Mutating a nanobody against an RmlD-like substrate binding domain-containing protein

The target was a bacterial RmlD-like substrate binding domain-containing protein.

Target sequence: MPLDNIPSPSNIIDKLVTYEKIIDVENSLTVIEDMIAVFHKLMEQKATGIFHVTNPGTIRHKEIIEMYQKIVDSSITKEWISNDELVKQGLAVKGRSNNCLQSNNLEKVGIKMRPVKEAVRDTLVKYAKLKENM

Starting nanobody, numbered sequentially along the chain: QVQLVESGGRLVQTGGSLRLSCAASGDTFRIIIVGWFRQAPGKEREFVAAILWNPPGKYYADSVAGRFTISRDNAKNTVALQMNSLKPEDTAIYYCAALVERSRNNFTLYWGQGTQVTVSS

In silico complex, binder last:
């Protein structure tokens, strides 16, 4: 799922804000602005092949919402469900992996993306500015 | 697999307009972003414009903002670049490219062969 500075129904920011109950997972994700920057760099290098495009590191959904509360709107609240609690309640299979992925083979072609937590924070700052004008 | 075919490049006069088209075929549901890039003789390839497939978002290089418009026609699986107020500096081979998701977080970059745009003074 894309994390974008533009408010929209497909943006993970908007999905997390809308949901009453959220699974607190740690995931890899890709910030849209950085995906476009990678696309730009791959084109400049005339690169070919298959690329794993994610911001390096991981971030929890809870961390994204905590940043949102600090940067965008402090009034939102959420009920958090751990993945382990879902397994206990029979809503998920025990041992279901969180989608944590290492940063990828872009480094082999000389492309470095900024850390995911830095990228998400910057995106939320831009998101907040755009939301003020809506 | 996704295939991209550019069309519409030709000679035009300064101040003129031109519409480029990029026809996408294959698994277009997996396309994340389509972009236009250009390369003038002796210069590096540079970004022109891009359109995010879902959700829709449009991005432009500063050098073309306000003059060029990127758009998408889902019925024809095409992405268009409308180029207005053309300048000799816009002379280049224009390439369409797509970033396509193969599996979660694994992407493939597909390229067209390019279409020549020449703007005469």

Every structure and binding outcome here was computed, with no affinity measurement behind it.

Round 1. The V34A/N105R variant was predicted to bind about as strongly as the starting nanobody, which remained the incumbent. In CDR3, N105 had lain against target H52 and T54 and made hydrogen bonds involving the backbone with H52 and V53. Arginine only brushed this region, while CDR1 position 34 stayed at the fringe of target F39 as either valine or alanine. New contact between binder A50 and target F39 may have helped offset the losses.

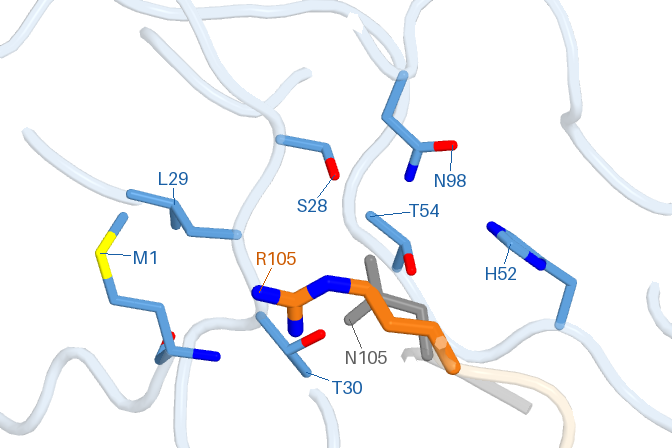
N105R near target S28, L29, H52 and T54, with the old side chain gray, the new one orange and target residues blue. In every panel, a dashed line is a polar contact in that particular model; the text counts only contacts that most of the models share.

Round 2. Between the incumbent and the Y59I/A97I variant, neither was predicted to be the better binder, so the incumbent stayed. Isoleucine preserved the contact of CDR2 position 59 with target I36, and of CDR3 position 97 with target F39 and M43. Binder L52 reached target I36, but framework F37 lost target F39 and H40. The pair seemed to redistribute hydrophobic contact without improving it.

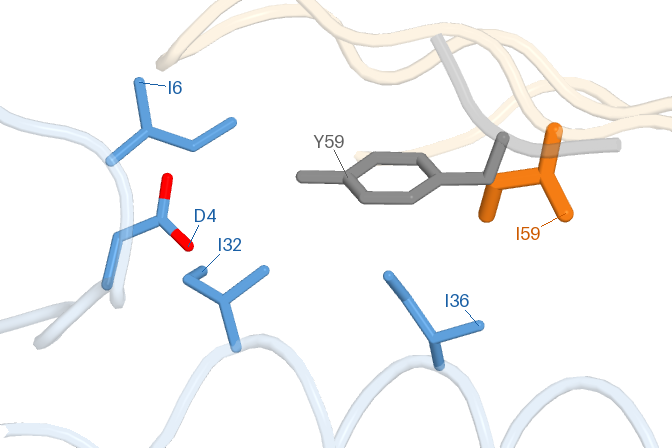
Y59I with target D4, I6, I32 and I36.

Round 3. A98T appeared to boost predicted binding, and the variant became the incumbent. This CDR3 position only grazed target F39, both before and after, so direct contact did not explain the gain. Binder Y95, however, now met target M43. The β-branched threonine may have steadied the base of the loop and helped position its neighbors.

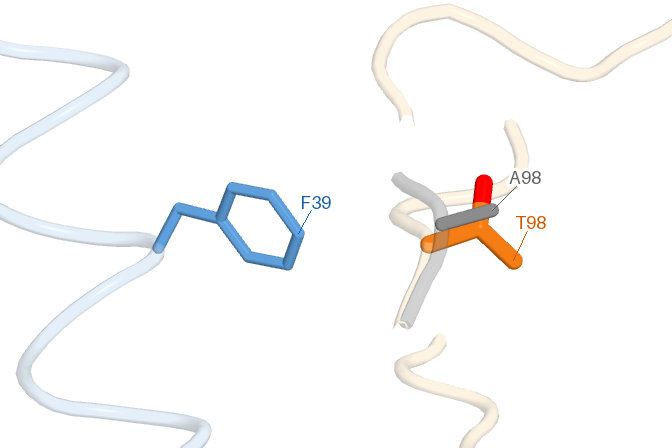
A98T beside target F39.

Round 4. Against the incumbent, L99I lost on predicted binding by a wide margin, and it was dropped. In CDR3, L99 had rested on the aromatic ring of target F39, whereas the isoleucine variant could not be placed reliably on the target. The two side chains are equal in size and similarly hydrophobic, but isoleucine branches closer to the backbone. That suggested a site sensitive to shape, although no dependable model showed what had gone wrong.

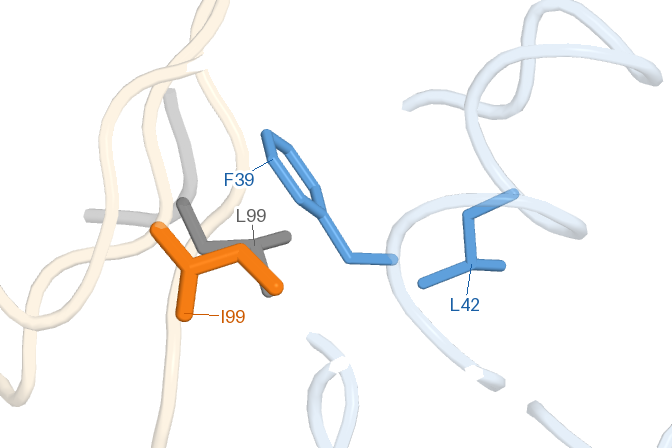
L99I with target F39 and L42.

Round 5. The N105G variant was predicted to bind less strongly than the incumbent and was set aside. Glycine kept the main-chain hydrogen bond to target V53 and added one to H52, but gave up asparagine's contact with T54. Elsewhere, binder Y59 lost target D4 and I32, and Y95 lost target M43. Removing the side chain may have left this part of CDR3 too flexible and too poorly packed.

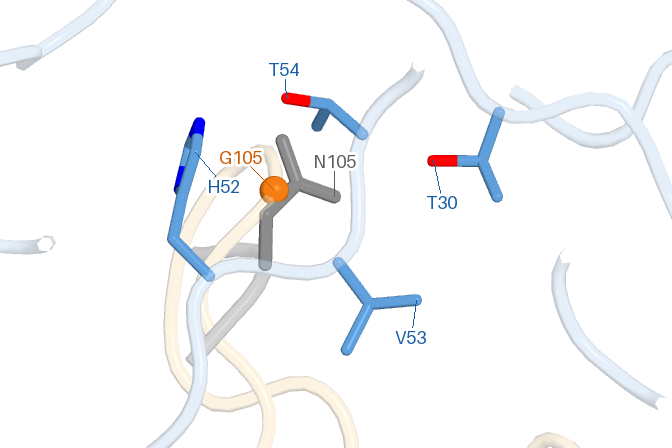
N105G with target T30, H52, V53 and T54.

Round 6. Of the incumbent and the N105F/T108E variant, the better predicted binder was the variant, which took over. F105 retained the backbone bond to target V53 and the contact with T54, and also reached S28 and L29, a surface that a broad nonpolar ring could plausibly cover. Further along CDR3, T108 had only skimmed target G49 and I50, while the longer glutamate settled against I50. Binder L109 also gained target A47. Since both mutations added contact and arrived together, neither could claim the improvement alone.

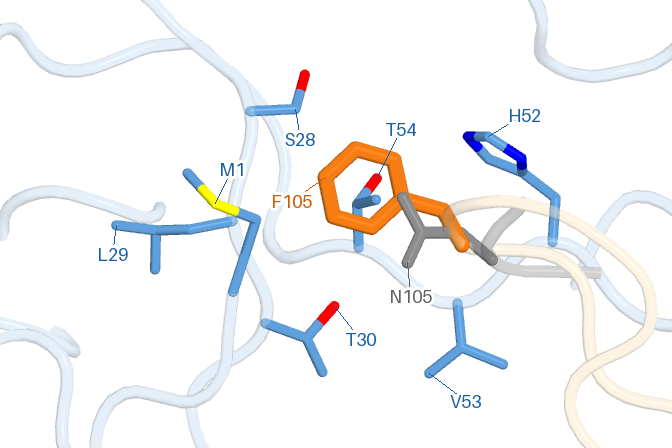
N105F with target S28, L29, H52, V53 and T54.

Round 7. E108W appeared to compromise modelled binding severely, and glutamate was retained. Tryptophan lay against target I50 just as glutamate had. Elsewhere, binder F107 gained target M35 and binder P55 lost target I32, changes that hardly accounted for so large a drop. Glutamate's charge or flexibility may have mattered, but a bigger hydrophobic group beside a hydrophobic target residue was evidently no guarantee of improvement.

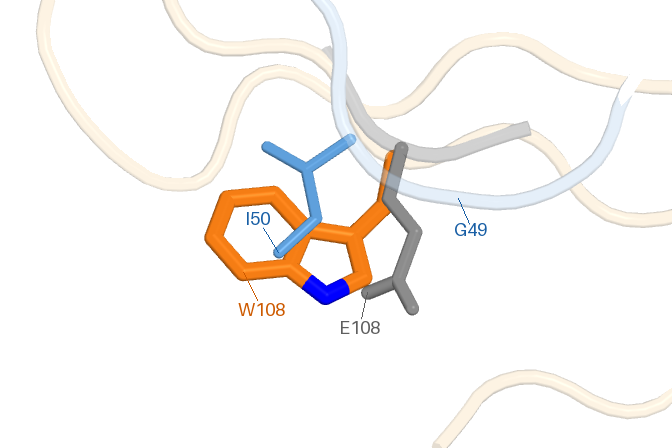
E108W beside target G49 and I50.

Round 8. F105G/F107W lost to the incumbent on computed binding and was not kept. Glycine at 105 still made backbone hydrogen bonds but surrendered the ring's contacts with target S28, L29 and T54. Tryptophan at 107 preserved phenylalanine's backbone bond to target F51 and its contact with V53, and extended to T30 and M35. The decline agreed with round 5 in suggesting that position 105 benefited from a side chain, though the tryptophan's own effect could not be separated out.

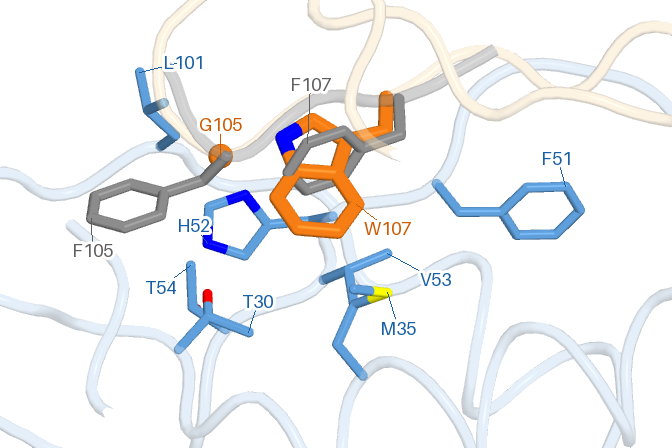
F105G/F107W with target T30, M35, F51, H52, V53 and T54.

Round 9. The I33L variant was expected to bind less strongly, leaving the incumbent in place. Both isomers touched target F39 from CDR1. With leucine, however, binder A97 lost F39 and L109 lost target A47, while N106 gained some packing against target H52. Moving the branch point outward may have disturbed how neighboring side chains fitted around the F39 ring.

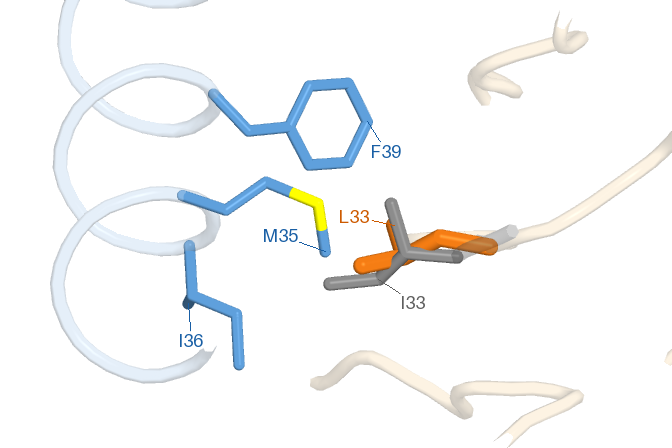
I33L with target M35, I36 and F39.

Round 10. The incumbent was predicted to be a better binder than the N54Y/R102A variant, and it stayed. In CDR2, N54 had formed a hydrogen bond with target S10, whereas tyrosine merely leaned against that serine. In CDR3, R102 had contacted target L101, and alanine met target I50 instead. Binder P55 also lost target D4. Trading a polar bond for packing against a small polar residue may have been costly, as may shortening the arginine.

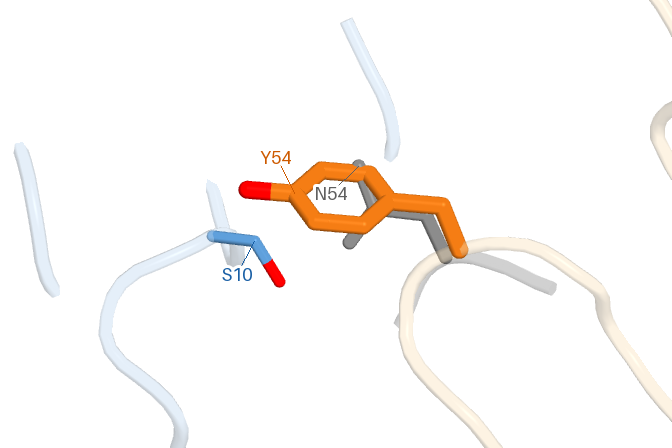
N54Y beside target S10.

Round 11. G35S/L52S appeared to weaken predicted binding and was discarded. Serine at CDR1 position 35 made firmer contact with target F39 than glycine had. In CDR2, however, L52 had covered target I32, and its serine replacement found no lasting partner. Binder L109 also lost target A47 and its backbone bond to G49. Uncovering the nonpolar isoleucine was a plausible cause, as was placing a hydroxyl against F39.

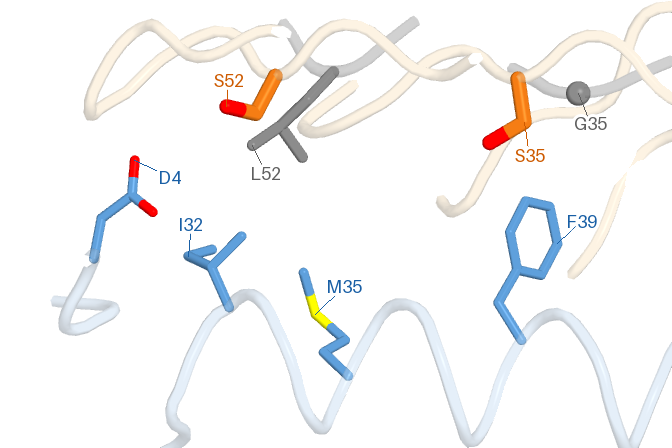
L52S and G35S with target D4, I32, M35 and F39.

Round 12. Against the incumbent, T98V/N106D lost heavily on predicted binding, and both mutations were dropped. Valine, like threonine, stayed at the margin of target F39. In CDR3, N106 had hydrogen-bonded to target H52 and S103, but aspartate kept only the H52 bond. An amide can both donate and accept hydrogen bonds, whereas a carboxylate only accepts and is costly to bury. That offered an explanation, though the loss of threonine's hydroxyl could also have contributed.

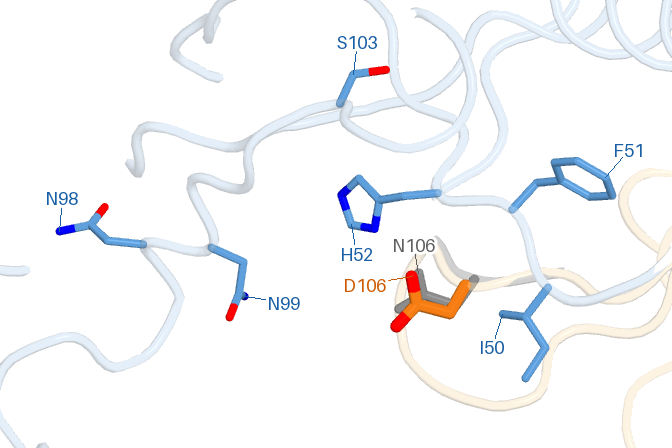
N106D with target I50, F51, H52 and S103.

Round 13. The R104D/N106Q variant was predicted to bind far less strongly, so the incumbent was unchanged. R104 had been loosely associated with target M1, N27 and S28, and aspartate made only glancing contact with H52. Glutamine at 106 preserved the amide but lost the hydrogen bonds to target H52 and S103. Its extra methylene may have carried the amide past those partners, although the charge reversal at 104 remained another possible cause.

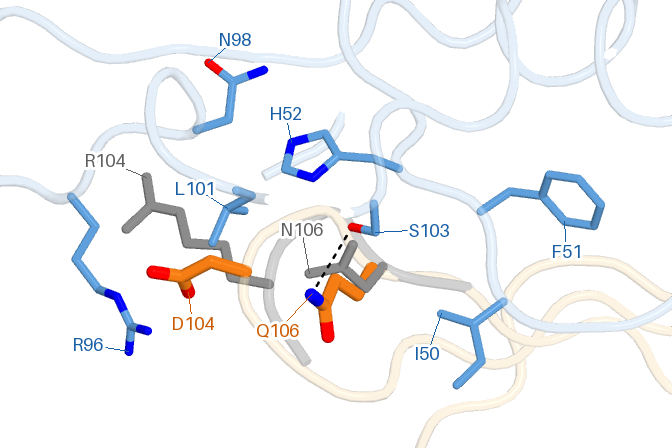
N106Q and R104D with target I50, F51, H52, R96 and S103.

Round 14. Of the incumbent and the Y59M/E108N variant, the incumbent was by far the better predicted binder and was kept. Methionine maintained tyrosine's contact with target I36, and asparagine maintained glutamate's with target I50. Binder L52 lost target I32, but the contacts otherwise explained little. As in round 7, a steep fall accompanied the removal of E108, hinting that its charge or length was useful, though Y59M could have shared responsibility.

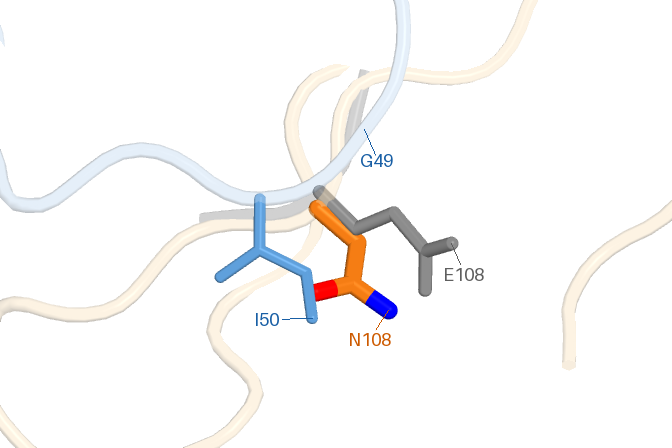
E108N beside target G49 and I50.

Round 15. I32H/P55G appeared to improve predicted binding, and this variant became the incumbent. Histidine in CDR1 preserved isoleucine's contact with target M35. In CDR2, P55 had pressed against target P2, D4 and I32, while glycine only brushed S10. Binder I33 and F47 gained target I36, and R45 gained target M43, although the hydrogen bonds from N54 to target S10 and from L109 to target G49 disappeared. A more flexible CDR2 may have let the nanobody seat better on the helix, but neither mutation was tested alone.

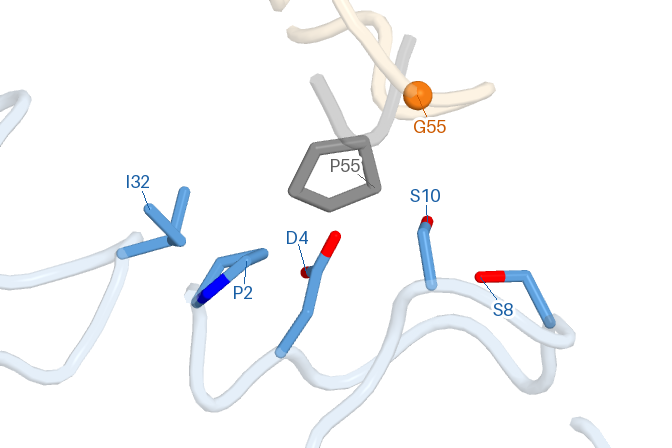
P55G with target P2, D4, S8, S10 and I32.

Round 16. I33Y/L109F lost to the incumbent on modelled binding and was not adopted. Tyrosine kept isoleucine's contacts with target I36 and F39, extended to H40 and M43, and hydrogen-bonded to H40. In CDR3, phenylalanine kept leucine's contacts with target L42 and M43 but exchanged F39 for F51. Meanwhile, framework F37, R45 and F47 lost target F39, M43 and I36, respectively. The added aromatic bulk may have displaced packing that already fitted well.

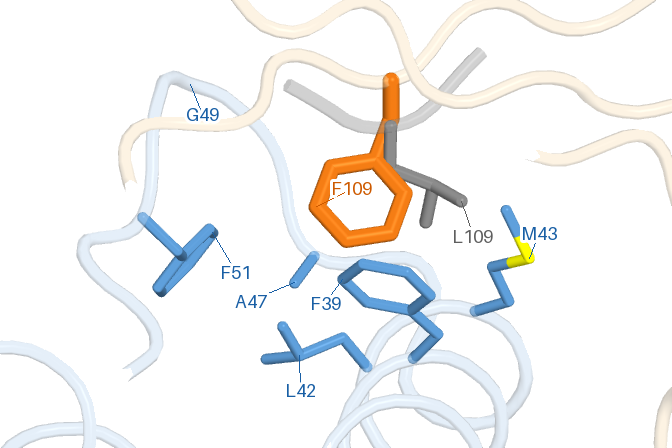
L109F with target F39, L42, M43, A47 and F51.

Round 17. The I33V/T98I variant was expected to bind about as strongly as the incumbent, which was retained. Valine held on to target F39 but no longer reached I36, and isoleucine at 98 remained as peripheral to F39 as threonine had been. Binder L109 regained target A47 and the backbone bond to G49 while losing L42, and R102 lost target I50. Both mutations preserved β-branching, which may explain why the pair was tolerated.

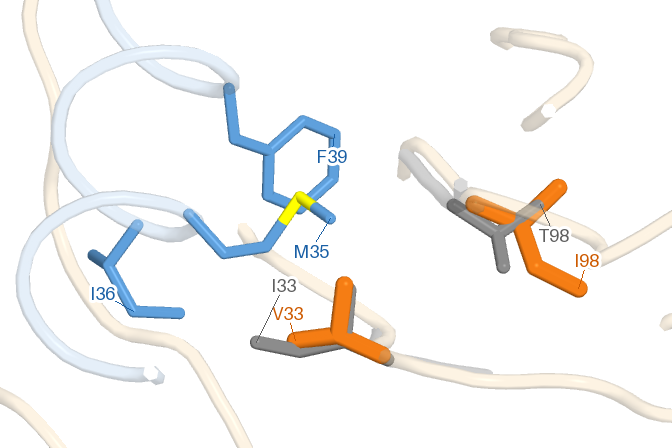
I33V/T98I with target M35, I36 and F39.

The best design overall was the round 15 variant, carrying I32H/P55G/A98T/N105F/T108E. It was predicted to bind far better than the starting nanobody, with a confidently modelled interface.

Final sequence: QVQLVESGGRLVQTGGSLRLSCAASGDTFRIHIVGWFRQAPGKEREFVAAILWNGPGKYYADSVAGRFTISRDNAKNTVALQMNSLKPEDTAIYYCATLVERSRFNFELYWGQGTQVTVSS

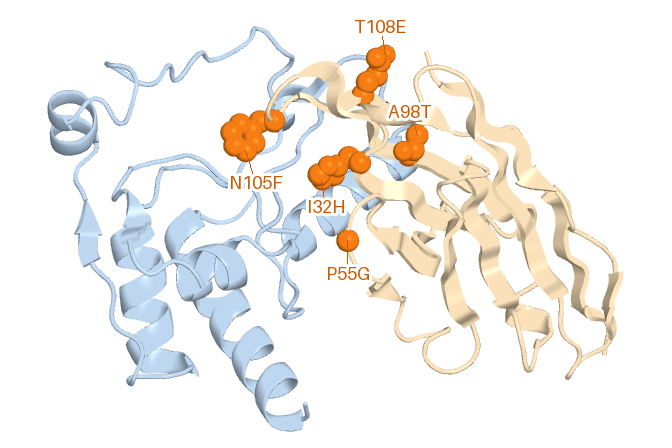
The final complex, with the target pale blue, the nanobody pale orange and side chains that differ from the start shown as orange spheres.

The predictions favored a binder that covered the target's hydrophobic helical face, formed by I32, M35, I36, F39, L42 and M43, with closely fitted side chains. Binder I33, F37, A97, L99 and L109 surrounded target F39, with F47, L52, Y59 and W111 extending the cover. Shape seemed to matter as much as hydrophobicity: leucine was favored over isoleucine at 99, and a compact β-branched residue at 33. Threonine was preferred to alanine at 98, probably for indirect reasons.

The predictions also favored CDR3 lying along the target's I50 to H52 strand and the loop after it, with backbone bonds from F107 to target F51 and from F105 to target V53. The best combination placed an aromatic ring at 105 over target S28 and L29, asparagine at 106 for hydrogen bonds to target H52 and S103, and glutamate at 108 beside target I50. Histidine at 32 and glycine at 55 were favored as a pair.

On their own, L99I, I33L, N105G and E108W were changes to avoid. Replacing N106, putting serine at 52 and adding aromatic bulk at 33 and 109 were disfavored too, though only in combinations. Extra contacts alone were a poor guide to predicted binding, especially when they came at the expense of existing packing or hydrogen bonds.